Researcher: A phenylalanine on one of the target's helices offers its aromatic ring to a binder. The target is an antibiotic biosynthesis monooxygenase from an Acidobacteriota bacterium, and the binder is a helical miniprotein of 84 residues.

Target: MPKKAEREIVCIAQFTAKHGKEDELIAALHSLMAPTHKEKGCIRYELNQNIDNPRVITFIEKFASKEDFDLHCNMPYIKAHFEKSPQWAALRPGAPPPATTTFAL

Starting binder: DEVDDDDTAEYIRALARYVVDLAIRISRLRRAGDDDDDDEIELLINQFAFYFFQFEHLAEKSGNPDFDPLIPAARRLYRIVMSQ

Structure prediction before any mutation:
Amino acid sequence: MPKKAEREIVCIAQFTAKHGKEDELIAALHSLMAPTHKEKGCIRYELNQNIDNPRVITFIEKFASKEDFDLHCNMPYIKAHFEKSPQWAALRPGAPPPATTTFAL
Amino acid sequence: DEVDDDDTAEYIRALARYVVDLAIRISRLRRAGDDDDDDEIELLINQFAFYFFQFEHLAEKSGNPDFDPLIPAARRLYRIVMSQ
């Protein structure tokens, strides 16, 4: 059984930019940081770029509880971003890649 | 017909595959019962939830009937994964 107080939630949320959409995706993802940092349950919300593939952009996220993480995923500004993600991002065929080394943005 | 709609539909289908693939990975690690995997299982559960919420929202918002049977299936899978 995990023994972490309040069961803090860590998530690695990865997006792959379509070719030529890297700057647009980064700008869109960066715009989520300020409203997310205002969420009471947000402990960490950091935008990173994959060292080996600059089109791979990652949020490293930590929330105080599963409830807080679920709330974040359902915020209107997060849902609005999900609706636009296909314009700038693609998902790789197959399973999601494992976590890897990133650069802070 | 729907250039943007085709891209969106492809993205939604990829989300569905990620949800299933992550659930399978989680199930395999849980069955293995190795305590060294507990941190990985937790990260995978959170990634699973992240992709599930995206899939659920986009599939519902799309109005595309191709996704209608997938939504309740994904919701059932979500309950199974999170109930453990």

How do they fit together?

Modeller: All structures and outcomes here are computed predictions, untested by experiment. The ring is target Phe82, contacted by Phe50, Gln54 and Leu58 on the binder's second helix. That helix also runs along the target strand around Val10. The binder's first helix lies against the target loop around Leu91, and its third reaches target Lys66.

Researcher: What happens with Tyr51→Asp, Phe53→Lys and Gln54→Phe in the binder?

Modeller: The predicted loss is large, and the complex has no reliable pose. Originally, Phe53 rests against target Asp70 and Cys73, Gln54 meets target Phe82, and Tyr51 only grazes the target. Replacing two rings with charges may disrupt packing, but the three effects cannot be separated.

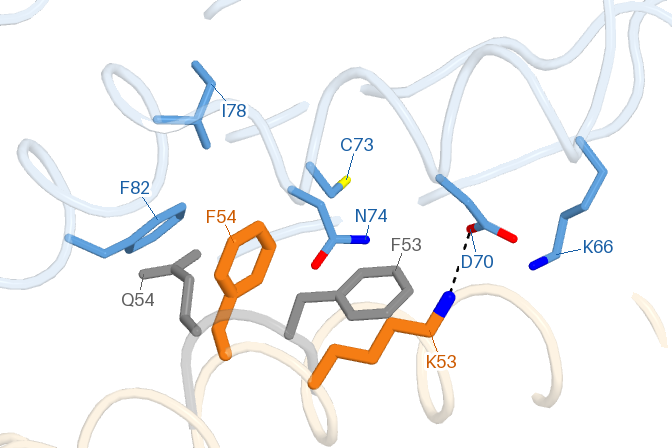
Binder Phe53→Lys and Gln54→Phe near target Asp70, Cys73 and Phe82, with old side chains gray, new ones orange and target residues blue. Throughout, dashed lines are the polar contacts of just the one model drawn; only those that persist from model to model count as bonds in the text.

Researcher: And Tyr18→Leu with Glu42→Trp?

Modeller: This candidate is inferior to the start by the score. Tyr18 lies against target Leu91, Ala95 and Pro96 and hydrogen-bonds to the backbone of target Arg92, whereas leucine just brushes target Gly94. Trp42 adds packing on target Lys4, Arg7 and Ile9, but more contact there does not rescue the pair.

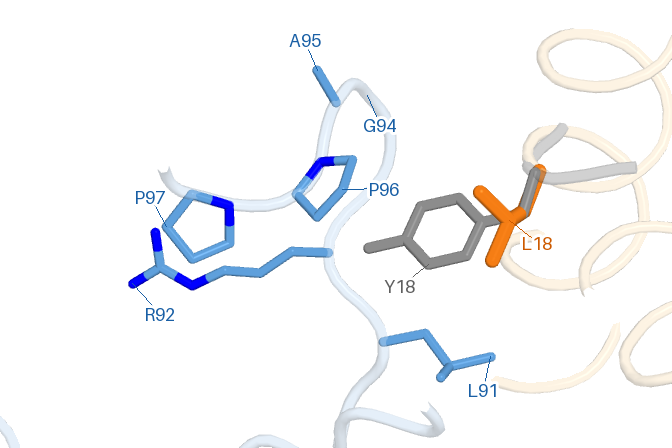
Binder Tyr18→Leu beside target Leu91, Arg92, Gly94 and Pro96.

Researcher: What about Tyr18→Gln with Phe53→Tyr?

Modeller: Predicted affinity is higher, so this becomes the best design so far. Tyr53 keeps the ring against target Asp70 and Cys73, reaches target Asn74, and adds a hydrogen bond to Asp70. Binder Glu42 also gains a salt bridge with target Arg7. Gln18 only skims the loop, so tyrosine there is dispensable. The new hydroxyl at 53 is a plausible contributor, though it is not tested alone.

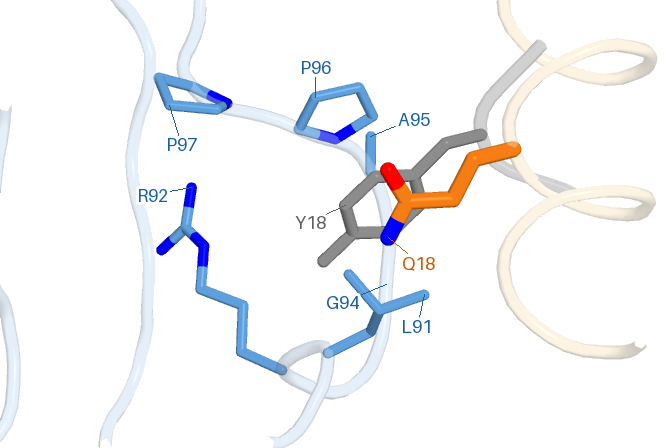
Binder Tyr18→Gln beside target Leu91, Arg92 and Gly94.

Researcher: From there, how do Tyr11→Trp, Tyr53→Lys and His57→Tyr fare?

Modeller: They bring a large predicted loss, which the contacts do not readily explain. Trp11 covers the same target stretch from Ser85 to Leu91, and Tyr57 keeps the hydrogen bond to target Glu83. Lys53 loses target Asn74 but forms a salt bridge with target Asp70. An attractive charge pair is no guarantee of a better design.

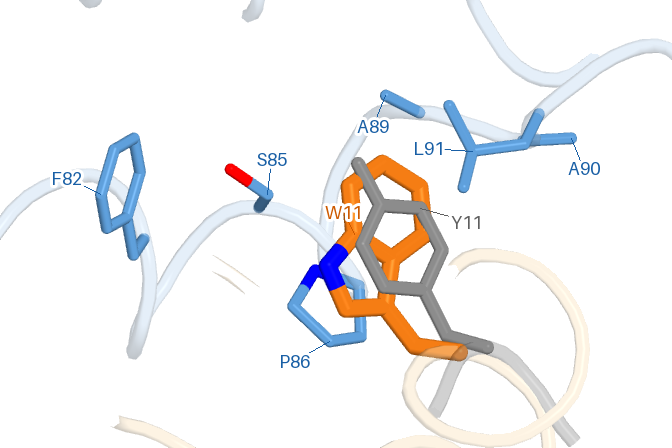
Binder Tyr11→Trp beside target Ser85, Pro86, Ala89, Ala90 and Leu91.

Researcher: What do Asp21→Arg and Gln54→Met do?

Modeller: They are predicted to be severely damaging, leaving the binder without a dependable placement. Asp21 has no lasting target contact, while Gln54 sits against target Phe82. Methionine might seem a natural partner for a ring, but it lacks glutamine's polar amide. Either that change or the charge reversal at 21 could be responsible.

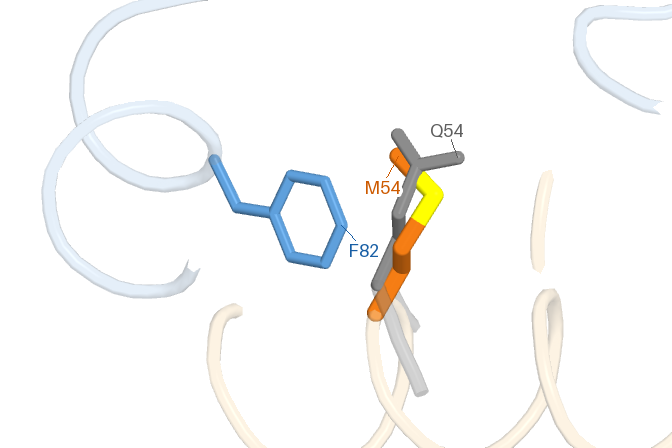
Binder Gln54→Met beside target Phe82.

Researcher: How about Asp7→Asn, Glu42→Asp and Phe50→Leu?

Modeller: The result is superior by the score, and all three are carried forward. Asn7 exchanges a salt bridge with target Lys18 for hydrogen bonds to that lysine and the backbone of target Pro86. Its amide can donate a hydrogen bond, which a carboxylate cannot. Leu50 keeps target Ala13 and Phe82 while giving up target Phe15, and the shorter Asp42 loses the bridge to target Arg7. Binder Gln18 now bonds to the backbone of target Arg92. No single substitution can claim the gain.

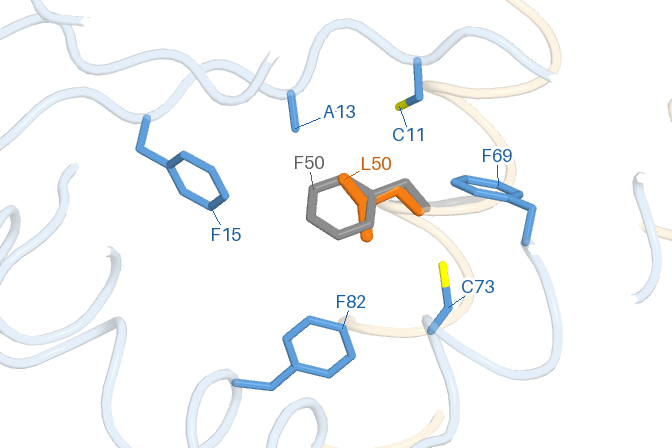
Binder Phe50→Leu among target Ala13, Phe15 and Phe82.

Researcher: And Asn7→Ser, Tyr11→Phe and Tyr53→Leu?

Modeller: Predicted affinity is much lower. Ser7 loses both hydrogen bonds, Phe11 no longer contacts target Ser85 or Ala89, and Leu53 retains only target Cys73. Binder Gln54 gains hydrogen bonds to target Ser85 and the backbone of target Phe82, but weakening three polar positions probably outweighs them.

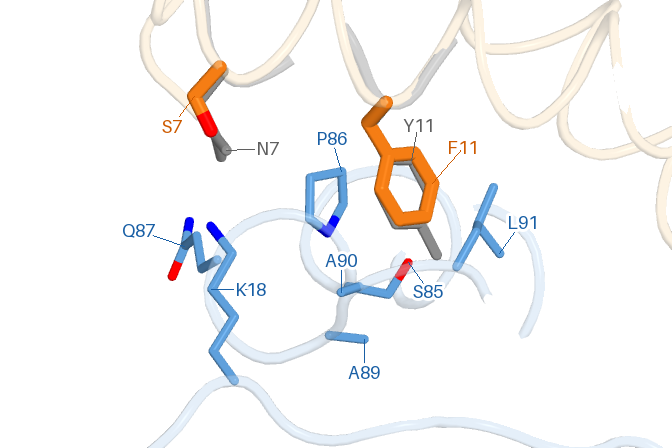
Binder Tyr11→Phe and Asn7→Ser near target Lys18, Ser85, Pro86 and Leu91.

Researcher: What comes of Gln18→Asp with Ala73→Ile?

Modeller: A predicted loss. Aspartate is shorter and cannot donate a hydrogen bond, and the link to the backbone of target Arg92 disappears. Binder Gln47 also loses its bond to the backbone of target Ile12. Binder position 73 makes no steady target contact with either side chain, so any effect there is probably indirect.

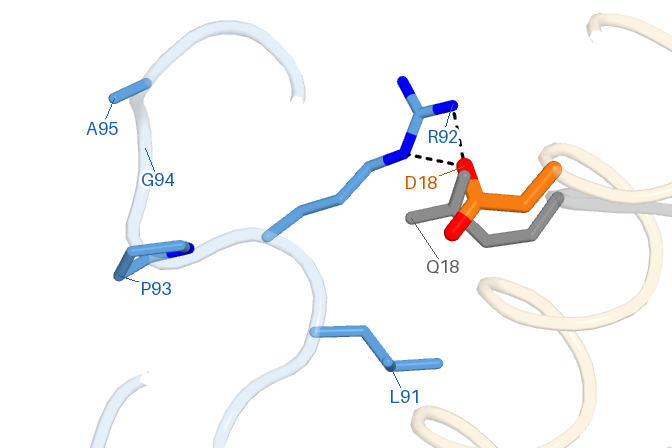
Binder Gln18→Asp beside target Leu91 and Arg92.

Researcher: How does the design respond to Asp21→Gly and His57→Gln?

Modeller: It is far inferior by the score, with no trustworthy pose. His57 normally lies against target Lys79 and Glu83 and hydrogen-bonds to the glutamate. Glutamine may not reproduce that fit, while glycine could loosen the binder's first helix.

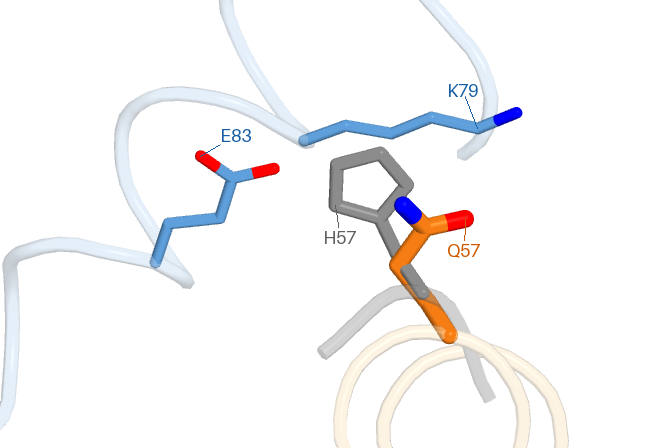
Binder His57→Gln beside target Lys79 and Glu83.

Researcher: What about Gln18→Met, Gln47→Met and Lys61→Pro?

Modeller: Together they are predicted to be highly damaging, and the docking becomes uncertain. Both glutamines bond to the target backbone, at Arg92 and Ile12, which methionine's side chain is poorly suited to do. Proline removes the lysine next to target Glu83 and may also distort the binder's second helix.

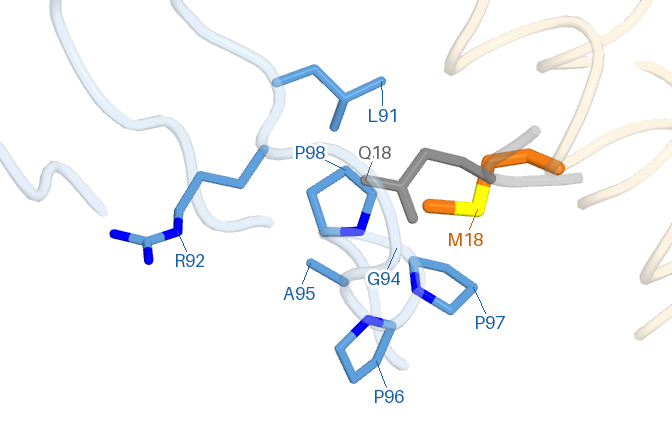
Binder Gln18→Met beside target Leu91, Arg92 and Pro96.

Researcher: And Arg25→Asn with His57→Phe?

Modeller: Predicted affinity is lower. Phe57 packs against target Lys79, Phe82 and Glu83, but cannot form histidine's hydrogen bond to Glu83. Binder Asn46 also loses contact with target Cys11. Position 25 stays clear of the target, so the missing bond is a reasonable suspect, though unproven.

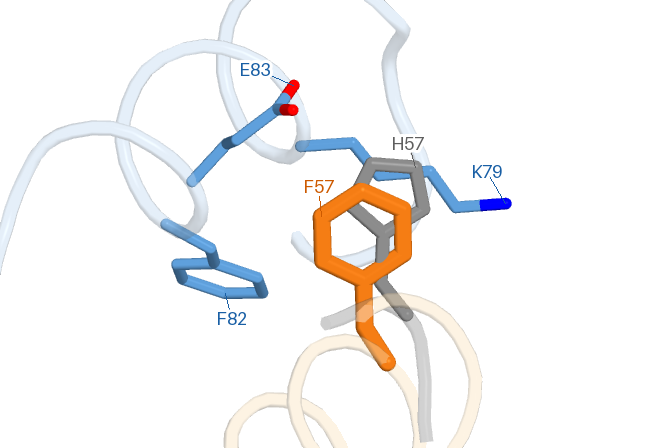
Binder His57→Phe beside target Lys79, Phe82 and Glu83.

Researcher: What is the outcome of Gln47→Met with Leu58→Ala?

Modeller: A large predicted loss, with no convincing arrangement of the complex. The pair removes the amide that bonds to the backbone of target Ile12 and trims the side chain covering target Phe82 and Glu83. That probably weakens the second helix's hold at two separate places.

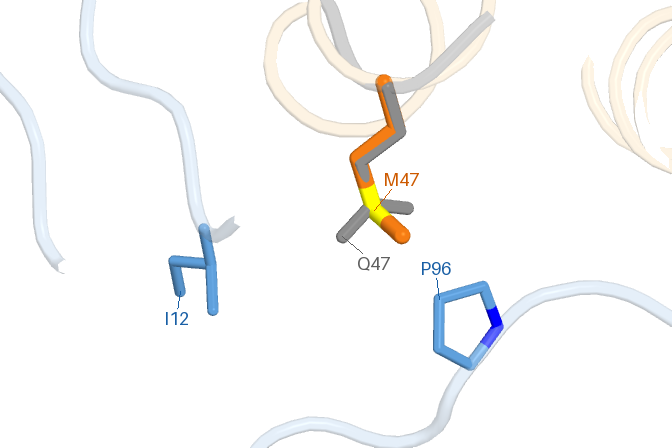
Binder Gln47→Met near target Ile12 and Pro96, with the variant overlaid on the earlier design's pose.

Researcher: How do Gln18→Glu and Tyr53→Ile compare?

Modeller: They are inferior by the score to the best design so far. Glu18 has glutamine's length but loses the bond to the backbone of target Arg92. Ile53 touches only target Cys73, giving up Asp70 and Asn74. Binder Asn7 also loses its bond to target Pro86. As with leucine, an aliphatic side chain at 53 seems to cover too little of this partly polar patch.

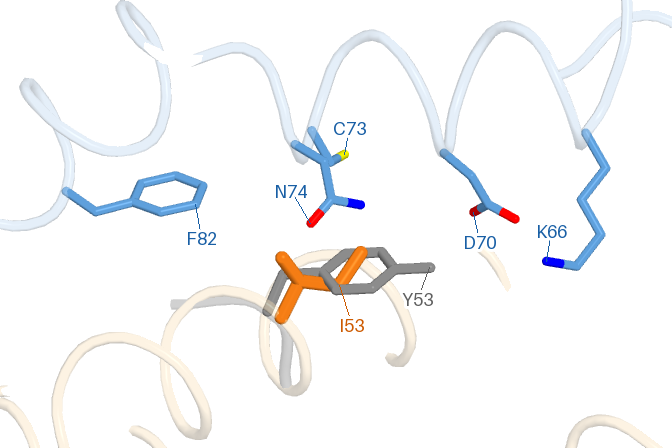
Binder Tyr53→Ile beside target Asp70, Cys73 and Asn74.

Researcher: What about Ala9→Leu with Met82→Glu?

Modeller: The pair is predicted to be advantageous and joins the best design so far. Binder Met82 merely rests against target Lys66, whereas glutamate forms a salt bridge with it. That charge match is the likelier explanation, since position 9 has no steady target contact, but Leu9 could help through the binder's own fold.

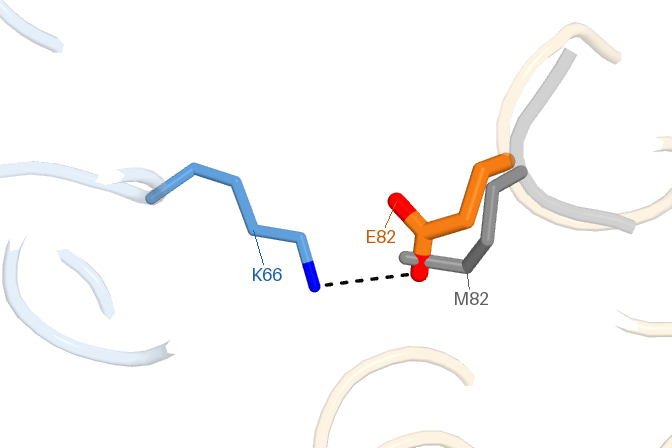
Binder Met82→Glu beside target Lys66.

Researcher: And Leu44→Arg with Lys61→Glu?

Modeller: Predicted affinity falls sharply, and no pose can be trusted. Lys61 forms a salt bridge with target Glu83, so glutamate would probably turn attraction into repulsion. Leu44 makes no regular target contact, but a charge there might disturb the binder's own packing.

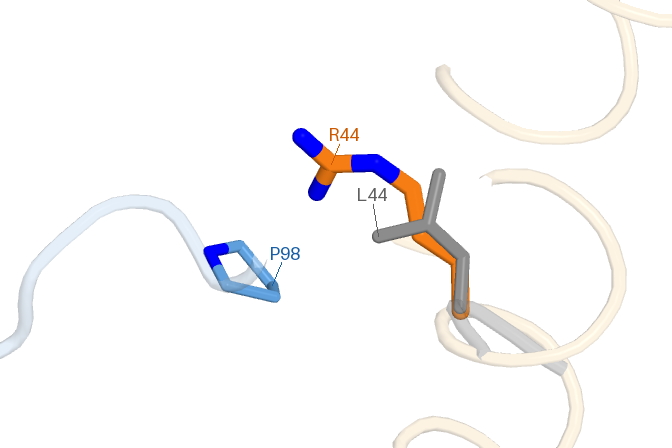
Binder Leu44→Arg near target Pro98, with the variant superposed on the earlier design's pose.

Researcher: What happens with Gln54→Ile and Leu58→Arg?

Modeller: The candidate is far inferior by the score, and its placement is unresolved. Both original residues lie against target Phe82. Isoleucine's branching is less comfortable in a helix, and arginine brings a charge to a largely hydrophobic contact. Either could spoil the fit.

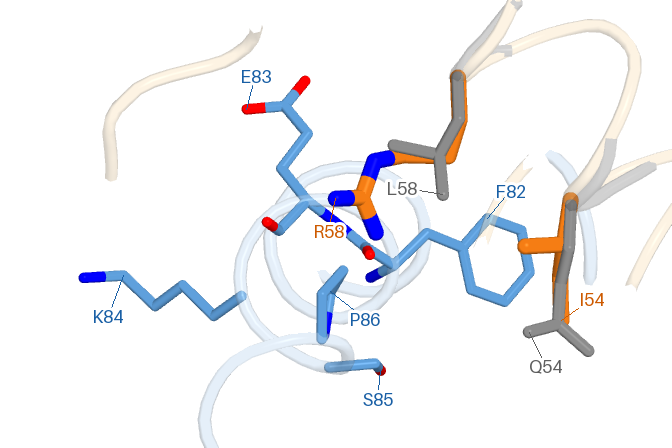
Binder Gln54→Ile and Leu58→Arg near target Phe82 and Glu83, with the variant placed on the earlier design's pose.

Researcher: Which design comes out best overall?

Modeller: The one carrying Asp7→Asn, Ala9→Leu, Tyr18→Gln, Glu42→Asp, Phe50→Leu, Phe53→Tyr and Met82→Glu. It is far superior to the start by the score, with a confidently predicted interface. In this model, binder Asp42 does form a salt bridge with target Arg7, while binder Gln18 has no steady contact.

Final binder: DEVDDDNTLEYIRALARQVVDLAIRISRLRRAGDDDDDDEIDLLINQFALYFYQFEHLAEKSGNPDFDPLIPAARRLYRIVESQ

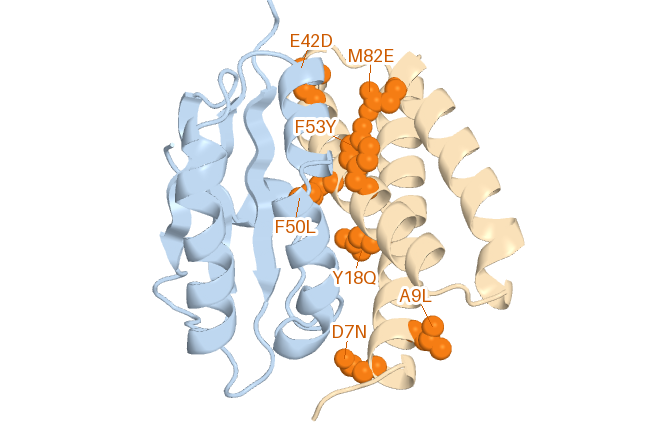
The whole final complex, with the target pale blue, the binder pale orange and side chains that differ from the start as orange spheres.

Researcher: So what does this target want from a binder?

Modeller: The predictions favor a second helix that surrounds target Phe82 with Leu50, Gln54, His57 and Leu58, while Asn46 and Gln47 hydrogen-bond to the target backbone at Val10 and Ile12. They favor tyrosine at 53, with a ring for target Cys73 and a hydroxyl for target Asp70. On the first helix, Tyr11, Ala14 and Leu15 cover target Leu91, and Asn7 bonds to target Lys18 and Pro86. Charged target residues get complementary partners: binder His57 and Lys61 for Glu83, Tyr78 and Glu82 for Lys66, and Asp42 for Arg7.

The predictions disfavor candidates with hydrophobic replacements for Gln47 or Gln54, lysine or aliphatic residues at 53, acids at 18, or replacements for His57, Leu58 or Lys61. Every substitution comes with others, so these preferences are inferred from combinations. Overall, they favor close packing around the target's phenylalanine, with the neighboring polar partners kept in place.